Interviewer: The target is the ribonuclease VapC from Cyanophyceae.

Target sequence: MKILYDTSVLIAALLVEHTSHNLAFPKLELARRGEVKGYISTHSLAEIYAVITRLPQPLRVLPAEAEVAIADLLEYLEPVPLLTQEYQKAIALMTTQKLGGGGIFDAVIAQAALKVEADCILTLNPKDFTRLGDEIAVRVQMPE

Starting minibinder: MFFLLVRRLAQILAQPVDAELTRRAEDILDELERIMESGEDPSVDEMLRLSKRVKAIIDAVARGGGPNDPRAAKVSERAIEMERRLRQ

This is the structural model for those sequences.
Amino acid sequence: MKILYDTSVLIAALLVEHTSHNLAFPKLELARRGEVKGYISTHSLAEIYAVITRLPQPLRVLPAEAEVAIADLLEYLEPVPLLTQEYQKAIALMTTQKLGGGGIFDAVIAQAALKVEADCILTLNPKDFTRLGDEIAVRVQMPE
Amino acid sequence: MFFLLVRRLAQILAQPVDAELTRRAEDILDELERIMESGEDPSVDEMLRLSKRVKAIIDAVARGGGPNDPRAAKVSERAIEMERRLRQ
Repeated sequence: MKILYDTSVLIAALLVEHTSHNLAFPKLELARRGEVKGYISTHSLAEIYAVITRLPQPLRVLPAEAEVAIADLLEYLEPVPLLTQEYQKAIALMTTQKLGGGGIFDAVIAQAALKVEADCILTLNPKDFTRLGDEIAVRVQMPE
Repeated sequence: MFFLLVRRLAQILAQPVDAELTRRAEDILDELERIMESGEDPSVDEMLRLSKRVKAIIDAVARGGGPNDPRAAKVSERAIEMERRLRQ
């Protein structure tokens, strides 16, 4: 089984205080244990850094700590970069659905899932992905 | 995996925390030490139980940690050292 982990699930799994930690962490552990093939969009690397280094004190993760946490994820999650044409495909997902704004980054993540033929896009925000069309929607799951 | 869990303890112990919260943090570090010494990979359930205990301390500090226990700094230093060991 091939799983692309959305940024929301990864942040919840990394942070013990996150309200969804107890649901996200076991799903991430499947990839670390090799029970599933785990993927991460290279865009999510930047998003994780941006989010966890800006948490309110006292919970803020220091830049060097964020770097270590991301490096740890990469020990067992395969990063999925996108080329120019694949960004253009992500943009097409948005324009076909007449969507604008920051949802483009979810389309980038969804396109990464299509690139590796992931069976599942695991996210805490399923509507942000299902609105991108049926090909994406059939892959979307929440941690349960 | 333990890296950020232990880091959270160190961050929280840098706040004003009372003797009870300090002892609870110490108990968590004792359990982590036993797991590390065992050489065995902890189960998901074991990790979630530790995470829940750390979250409970975080929540208690958010409601007011009480009178500062002077031992908290030493327990924080212990957590920092453990975090370094976990990063190898």

All structures here, and all verdicts on whether a mutation strengthens, weakens or preserves binding, are computed rather than measured.

The first candidate is R87L, where the binder's arginine in helix 4 rests against target V68. What happens?

Designer: Predicted binding is about the same, so the starting sequence remains the working design. Leucine also touches V68, which suggests that this contact needs some hydrocarbon but no positive charge.

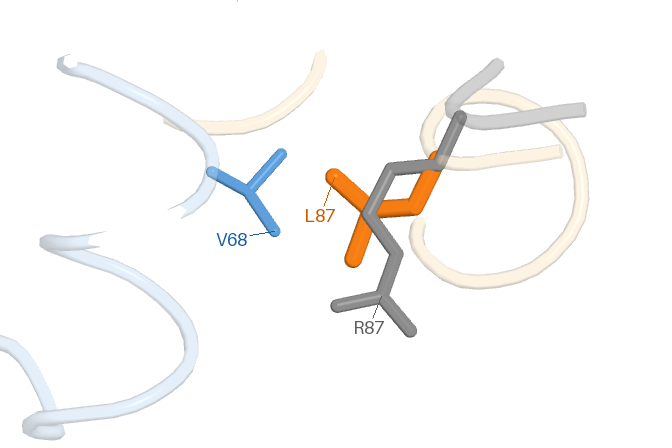
R87L beside target V68, with the old side chain in gray, the new one in orange and target residues in blue. Only one of the repeated predictions is pictured each time, with dashes for its possible hydrogen bonds; the text goes by what most predictions agree on, which may be fewer bonds.

Interviewer: Binder V44, in helix 3, sits against target F25, P26 and E29. What does V44D do?

Designer: It brings a large predicted loss. The binder can no longer be placed reliably, so there are no new contacts to describe. Aspartate probably fares badly because it puts a charge against two nonpolar rings and beside the negative E29.

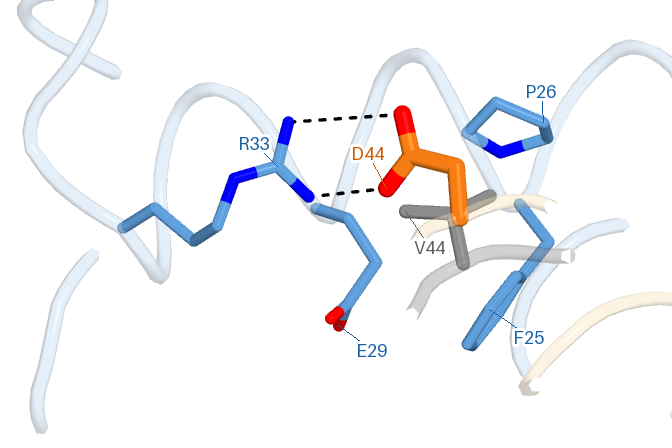
V44D with target F25, P26, E29 and R33.

Interviewer: And V44L, facing those same target residues?

Designer: Predicted binding is again far weaker, with no dependable bound arrangement, so valine stays. Being hydrophobic is apparently not enough. The site may need valine's small size or its branching close to the backbone.

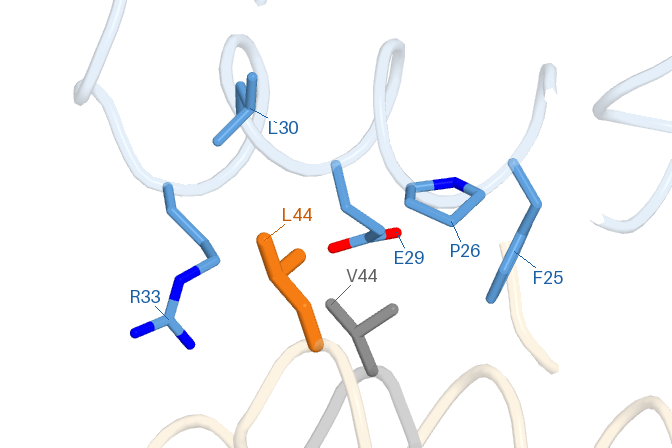
V44L with target F25, P26, E29, L30 and R33.

Interviewer: In binder helix 1, F3 lies against target E65, V68 and A69. How does F3L fare?

Designer: It is expected to reduce affinity and is not kept. Leucine reaches only V68, and covering less of that target helix may be what costs this version of the binder.

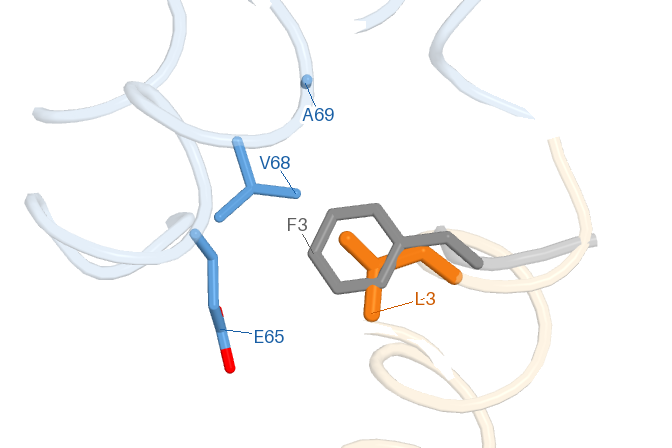
F3L with target E65, V68 and A69.

Interviewer: Back at binder R87, which touches target V68, what about R87M?

Designer: The modelled interface improves, and this becomes the working design. Methionine touches both E65 and V68. Elsewhere, binder M1 picks up target L14, and target L59 gains contact with binder Q11 while losing it with I58. Since leucine made no difference, removing the charge is unlikely to be the whole explanation. Methionine's longer, unbranched chain may fit this surface better.

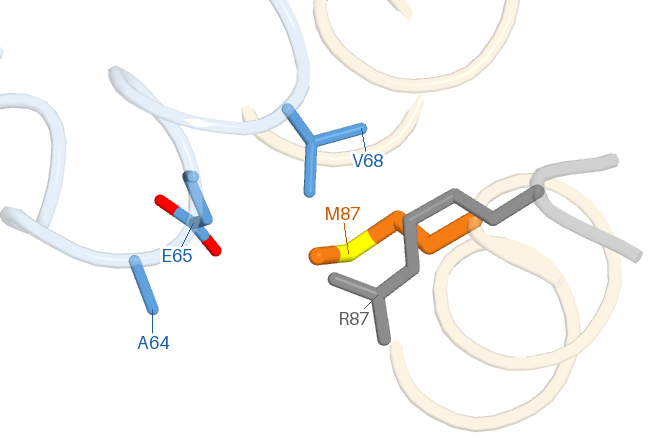
R87M with target A64, E65 and V68.

Interviewer: Binder I58, in helix 3, now only grazes target V16, E17 and L59. What comes of I58H?

Designer: Predicted binding is much weaker, so isoleucine stays. Histidine meets E17, but binder R8 loses its hydrogen bond to the backbone of target L59, and the new contacts of binder M1 and Q11 disappear. A polar ring here may unsettle the arrangement of its neighbours.

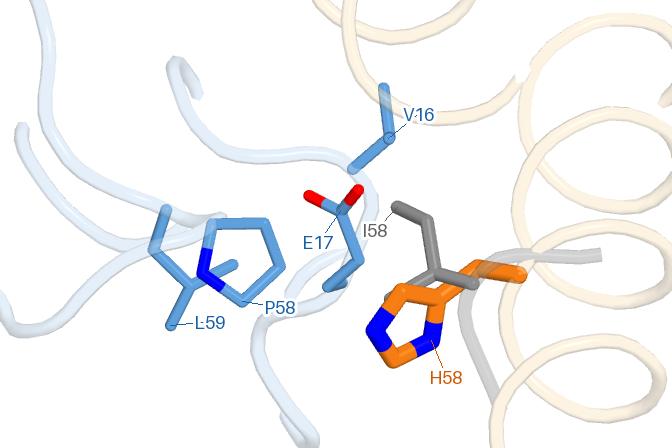
I58H with target V16, E17, P58 and L59.

Interviewer: What about I12L, where the isoleucine in binder helix 1 just brushes target P58?

Designer: Expected affinity is essentially unchanged, and the mutation is not adopted. Leucine makes no consistent contact with the target, so there was probably little at stake here.

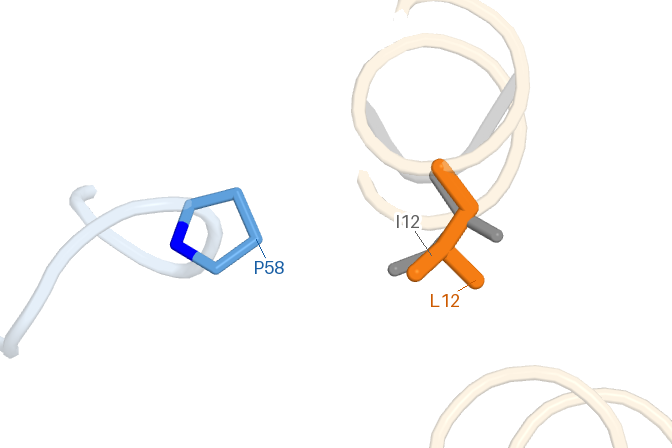
I12L near target P58.

Interviewer: Binder R7, also in helix 1, touches target L62 and E65 and forms a salt bridge with the latter. What does R7Y do?

Designer: The modelled interface holds about level, and R7 stays. Tyrosine lies against target V61 and E65 and hydrogen bonds to the L62 backbone. Binder L4 gains target A69, while binder M87 loses E65. The new interactions may roughly make up for the salt bridge.

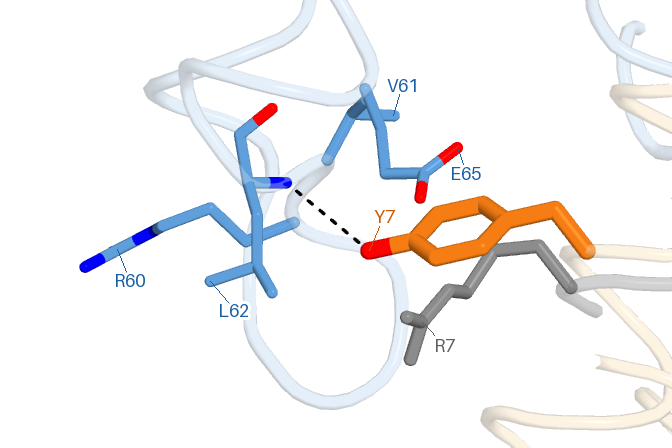
R7Y with target R60, V61, L62 and E65.

Interviewer: F3M replaces the binder ring that covers target E65, V68 and A69. How does that candidate compare?

Designer: There is no clear predicted gain or loss, so phenylalanine remains. Methionine reaches the same residues, and binder L4 adds a contact with A69. A flexible nonpolar chain seems able to stand in for the aromatic ring.

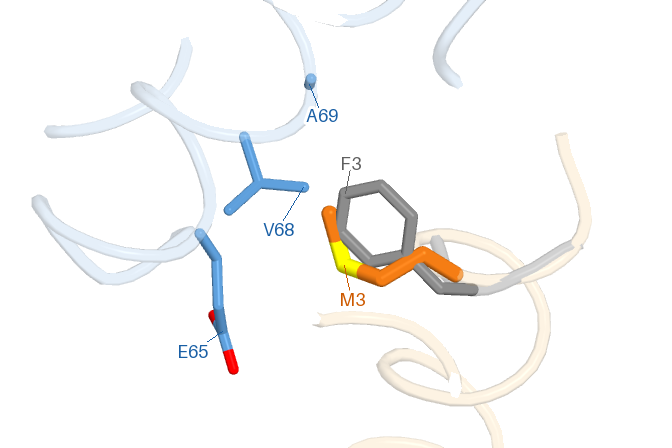
F3M with target E65, V68 and A69.

Interviewer: D41, in a binder loop, forms salt bridges with target R32 and R33. What happens with D41E?

Designer: Predicted binding hardly moves, and the working design keeps aspartate. Glutamate preserves both bridges but also comes near the like charge of target E29. Either acid appears to serve, with no net benefit from the extra length.

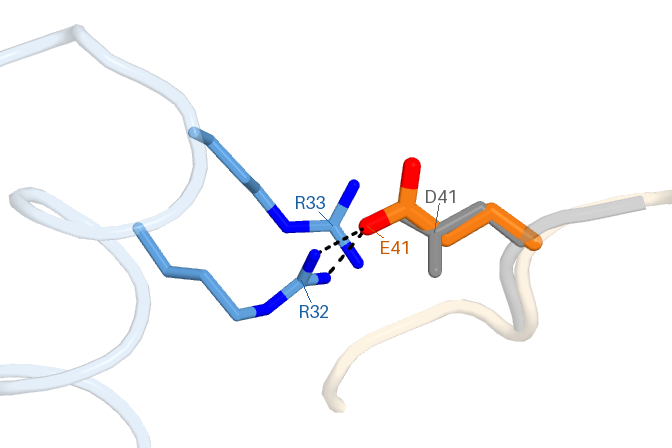
D41E with target R32 and R33.

Interviewer: Binder M87 rests on target E65 and V68. What is the effect of M87E?

Designer: The modelled interface deteriorates, so methionine is retained. Glutamate keeps V68 but loses E65. Binder I58 regains target L59, and binder M1 loses target L14. The likely trouble is that an acid replaces a nonpolar chain next to the acidic E65.

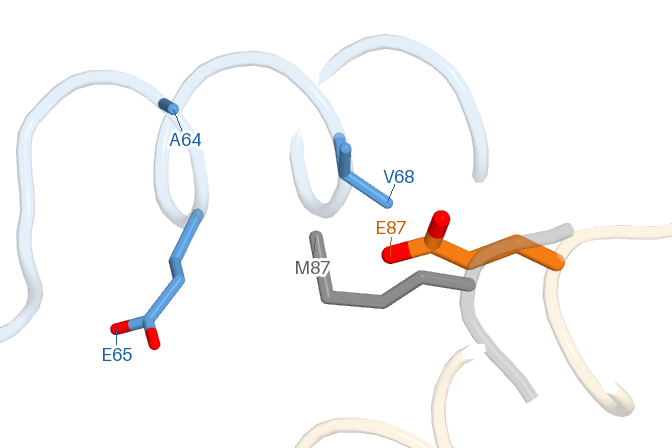
M87E with target A64, E65 and V68.

Interviewer: E83, in binder helix 4, sits close to target E65, which shares its charge. How does E83V turn out?

Designer: It is expected to enhance affinity, and the working design becomes E83V+R87M. Valine has no lasting contact with the target, so the benefit probably comes from relieving repulsion. A mutation can help in the model without adding any contact.

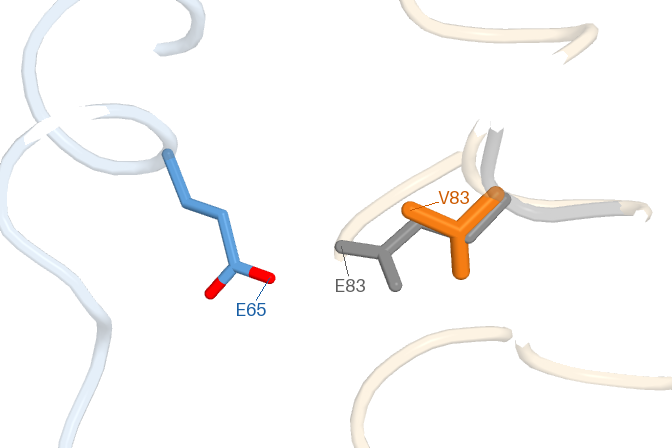
E83V near target E65.

Interviewer: With binder F3 still against target E65, V68 and A69, what does F3L do in this background?

Designer: This time predicted binding is about the same, and F3 stays. Leucine again touches only V68, but binder L4 gains target A69 and binder M87 gains target A64. Those contacts may compensate, which would make the cost of the smaller side chain depend on the rest of the binder.

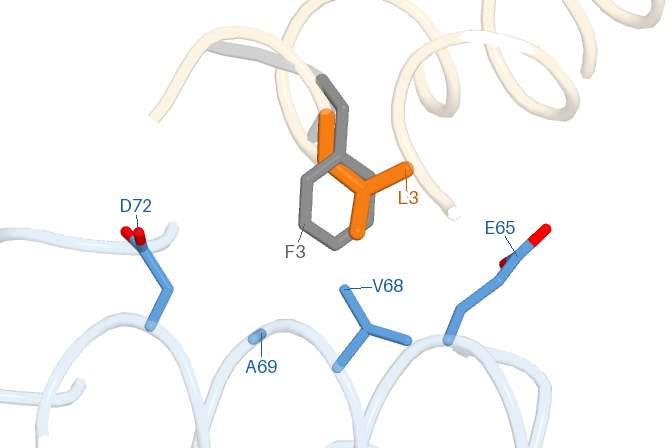
F3L with target E65, V68, A69 and D72.

Interviewer: S51, in binder helix 3, touches target V16 and hydrogen bonds to H21. And S51Q?

Designer: That is a predicted loss, so serine stays. Glutamine keeps both interactions and lies more fully against H21, while binder I58 gains target E17. However, binder R8 shifts to target P58, losing its contacts with V16 and L59 and its backbone hydrogen bond. The longer side chain may crowd the site at R8's expense.

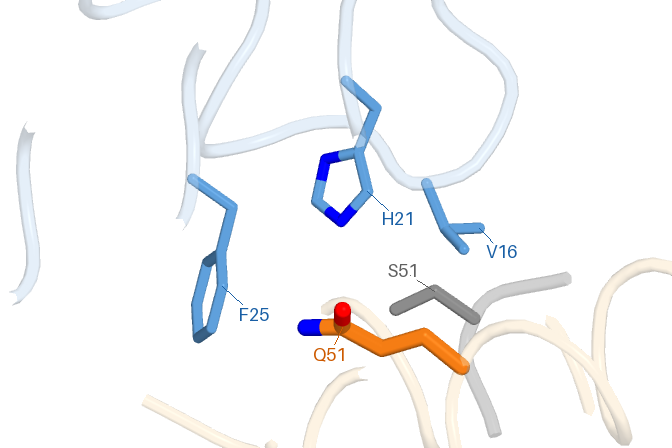
S51Q with target V16, H21 and F25.

Interviewer: R8 itself, in binder helix 1, lies along target V16, E17 and L59, with a salt bridge to E17 and a hydrogen bond to the L59 backbone. What about R8L?

Designer: Predicted binding is weaker, and arginine is kept. Leucine retains only the nonpolar contact with L59. Binder R7 gains a hydrogen bond to the target R60 backbone and binder I12 meets target P58, but binder Q11 and L48 lose target L59 and P26, respectively. Arginine's long stem and charged tip probably do a combined job that leucine cannot.

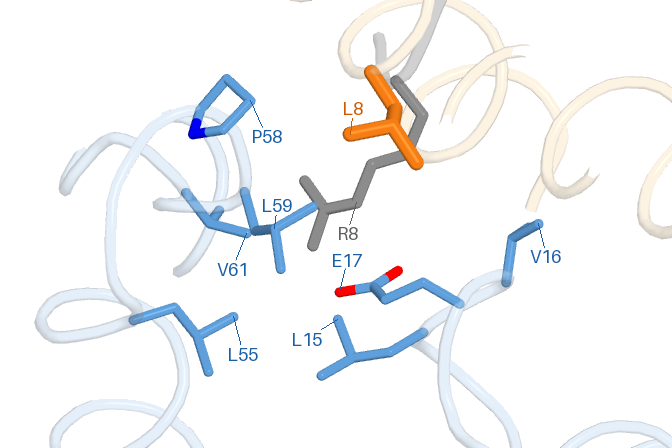
R8L with target residues including V16, E17, P58 and L59.

Interviewer: Binder L5, in helix 1, touches target V16. What follows from L5Q?

Designer: The modelled interface deteriorates sharply, so leucine remains. Glutamine still touches V16, although binder R8 no longer does. That small change does not explain so large an effect. One possibility is the cost of burying a polar amide in nonpolar surroundings.

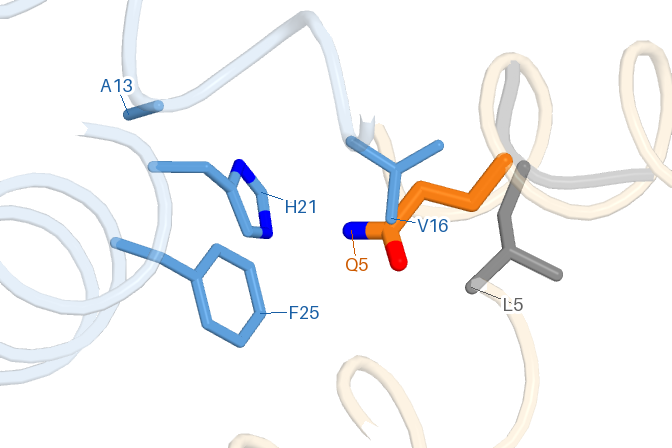
L5Q with target A13, V16, H21 and F25.

Interviewer: And I58Y, where the binder's isoleucine only skims target V16, E17 and L59?

Designer: It is expected to reduce affinity and is set aside. Tyrosine makes fuller contact with E17 and L59, so the contacts alone do not account for the result. With histidine also unfavourable, the position may have trouble accommodating a ring or a polar group.

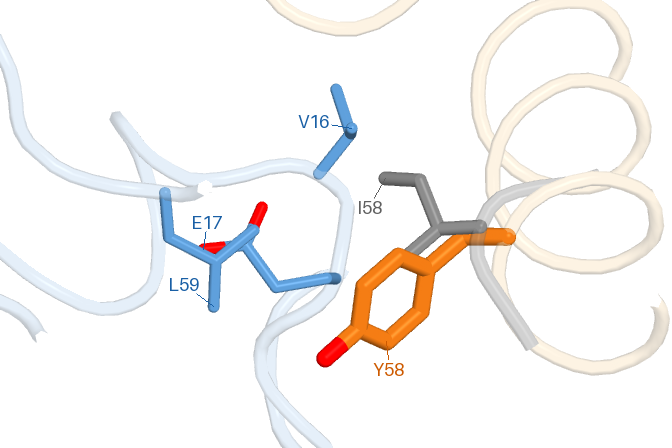
I58Y with target V16, E17 and L59.

Interviewer: Which design comes out best overall?

Designer: E83V+R87M, whose predicted binding is far stronger than that of the starting design and whose interface is modelled with confidence.

Its sequence is: MFFLLVRRLAQILAQPVDAELTRRAEDILDELERIMESGEDPSVDEMLRLSKRVKAIIDAVARGGGPNDPRAAKVSERAIEMVRRLMQ

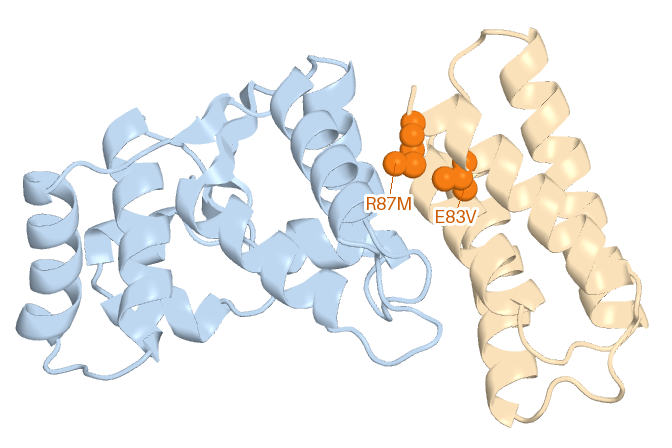
The whole final complex, with the target in pale blue, the binder in pale orange and the side chains of E83V+R87M as orange spheres.

Interviewer: What does this target want from a binder?

Designer: The predictions favor closely fitted nonpolar contacts, supported by complementary charges. Around target V16, E17 and L59, they prefer leucine at binder position 5, arginine at 8, a small serine at 51 reaching target H21, and isoleucine at 58, despite its slight contact. Against target F25 and P26, they favor a compact valine at binder position 44. Binder M47 and L48 share that patch, L4 meets target L14, and binder Q11 hydrogen bonds to the target backbone at P58 and R60, though no candidate varies those positions.

Along the target helix bearing E65 and V68, the predictions favor methionine at binder position 87, phenylalanine or methionine at 3, and an uncharged residue such as valine at 83. Leucine at 3 is tolerated in the best design but not in the starting one. There is also latitude at binder position 7, for arginine or tyrosine, at 12, for isoleucine or leucine, and at 41, where either acid pairs with target R32.

What they advise against is acid at binder positions 44, 83 and 87, a polar side chain at 5, extra bulk at 44 or 51, polar rings at 58, and anything that disturbs the contacts of binder R8.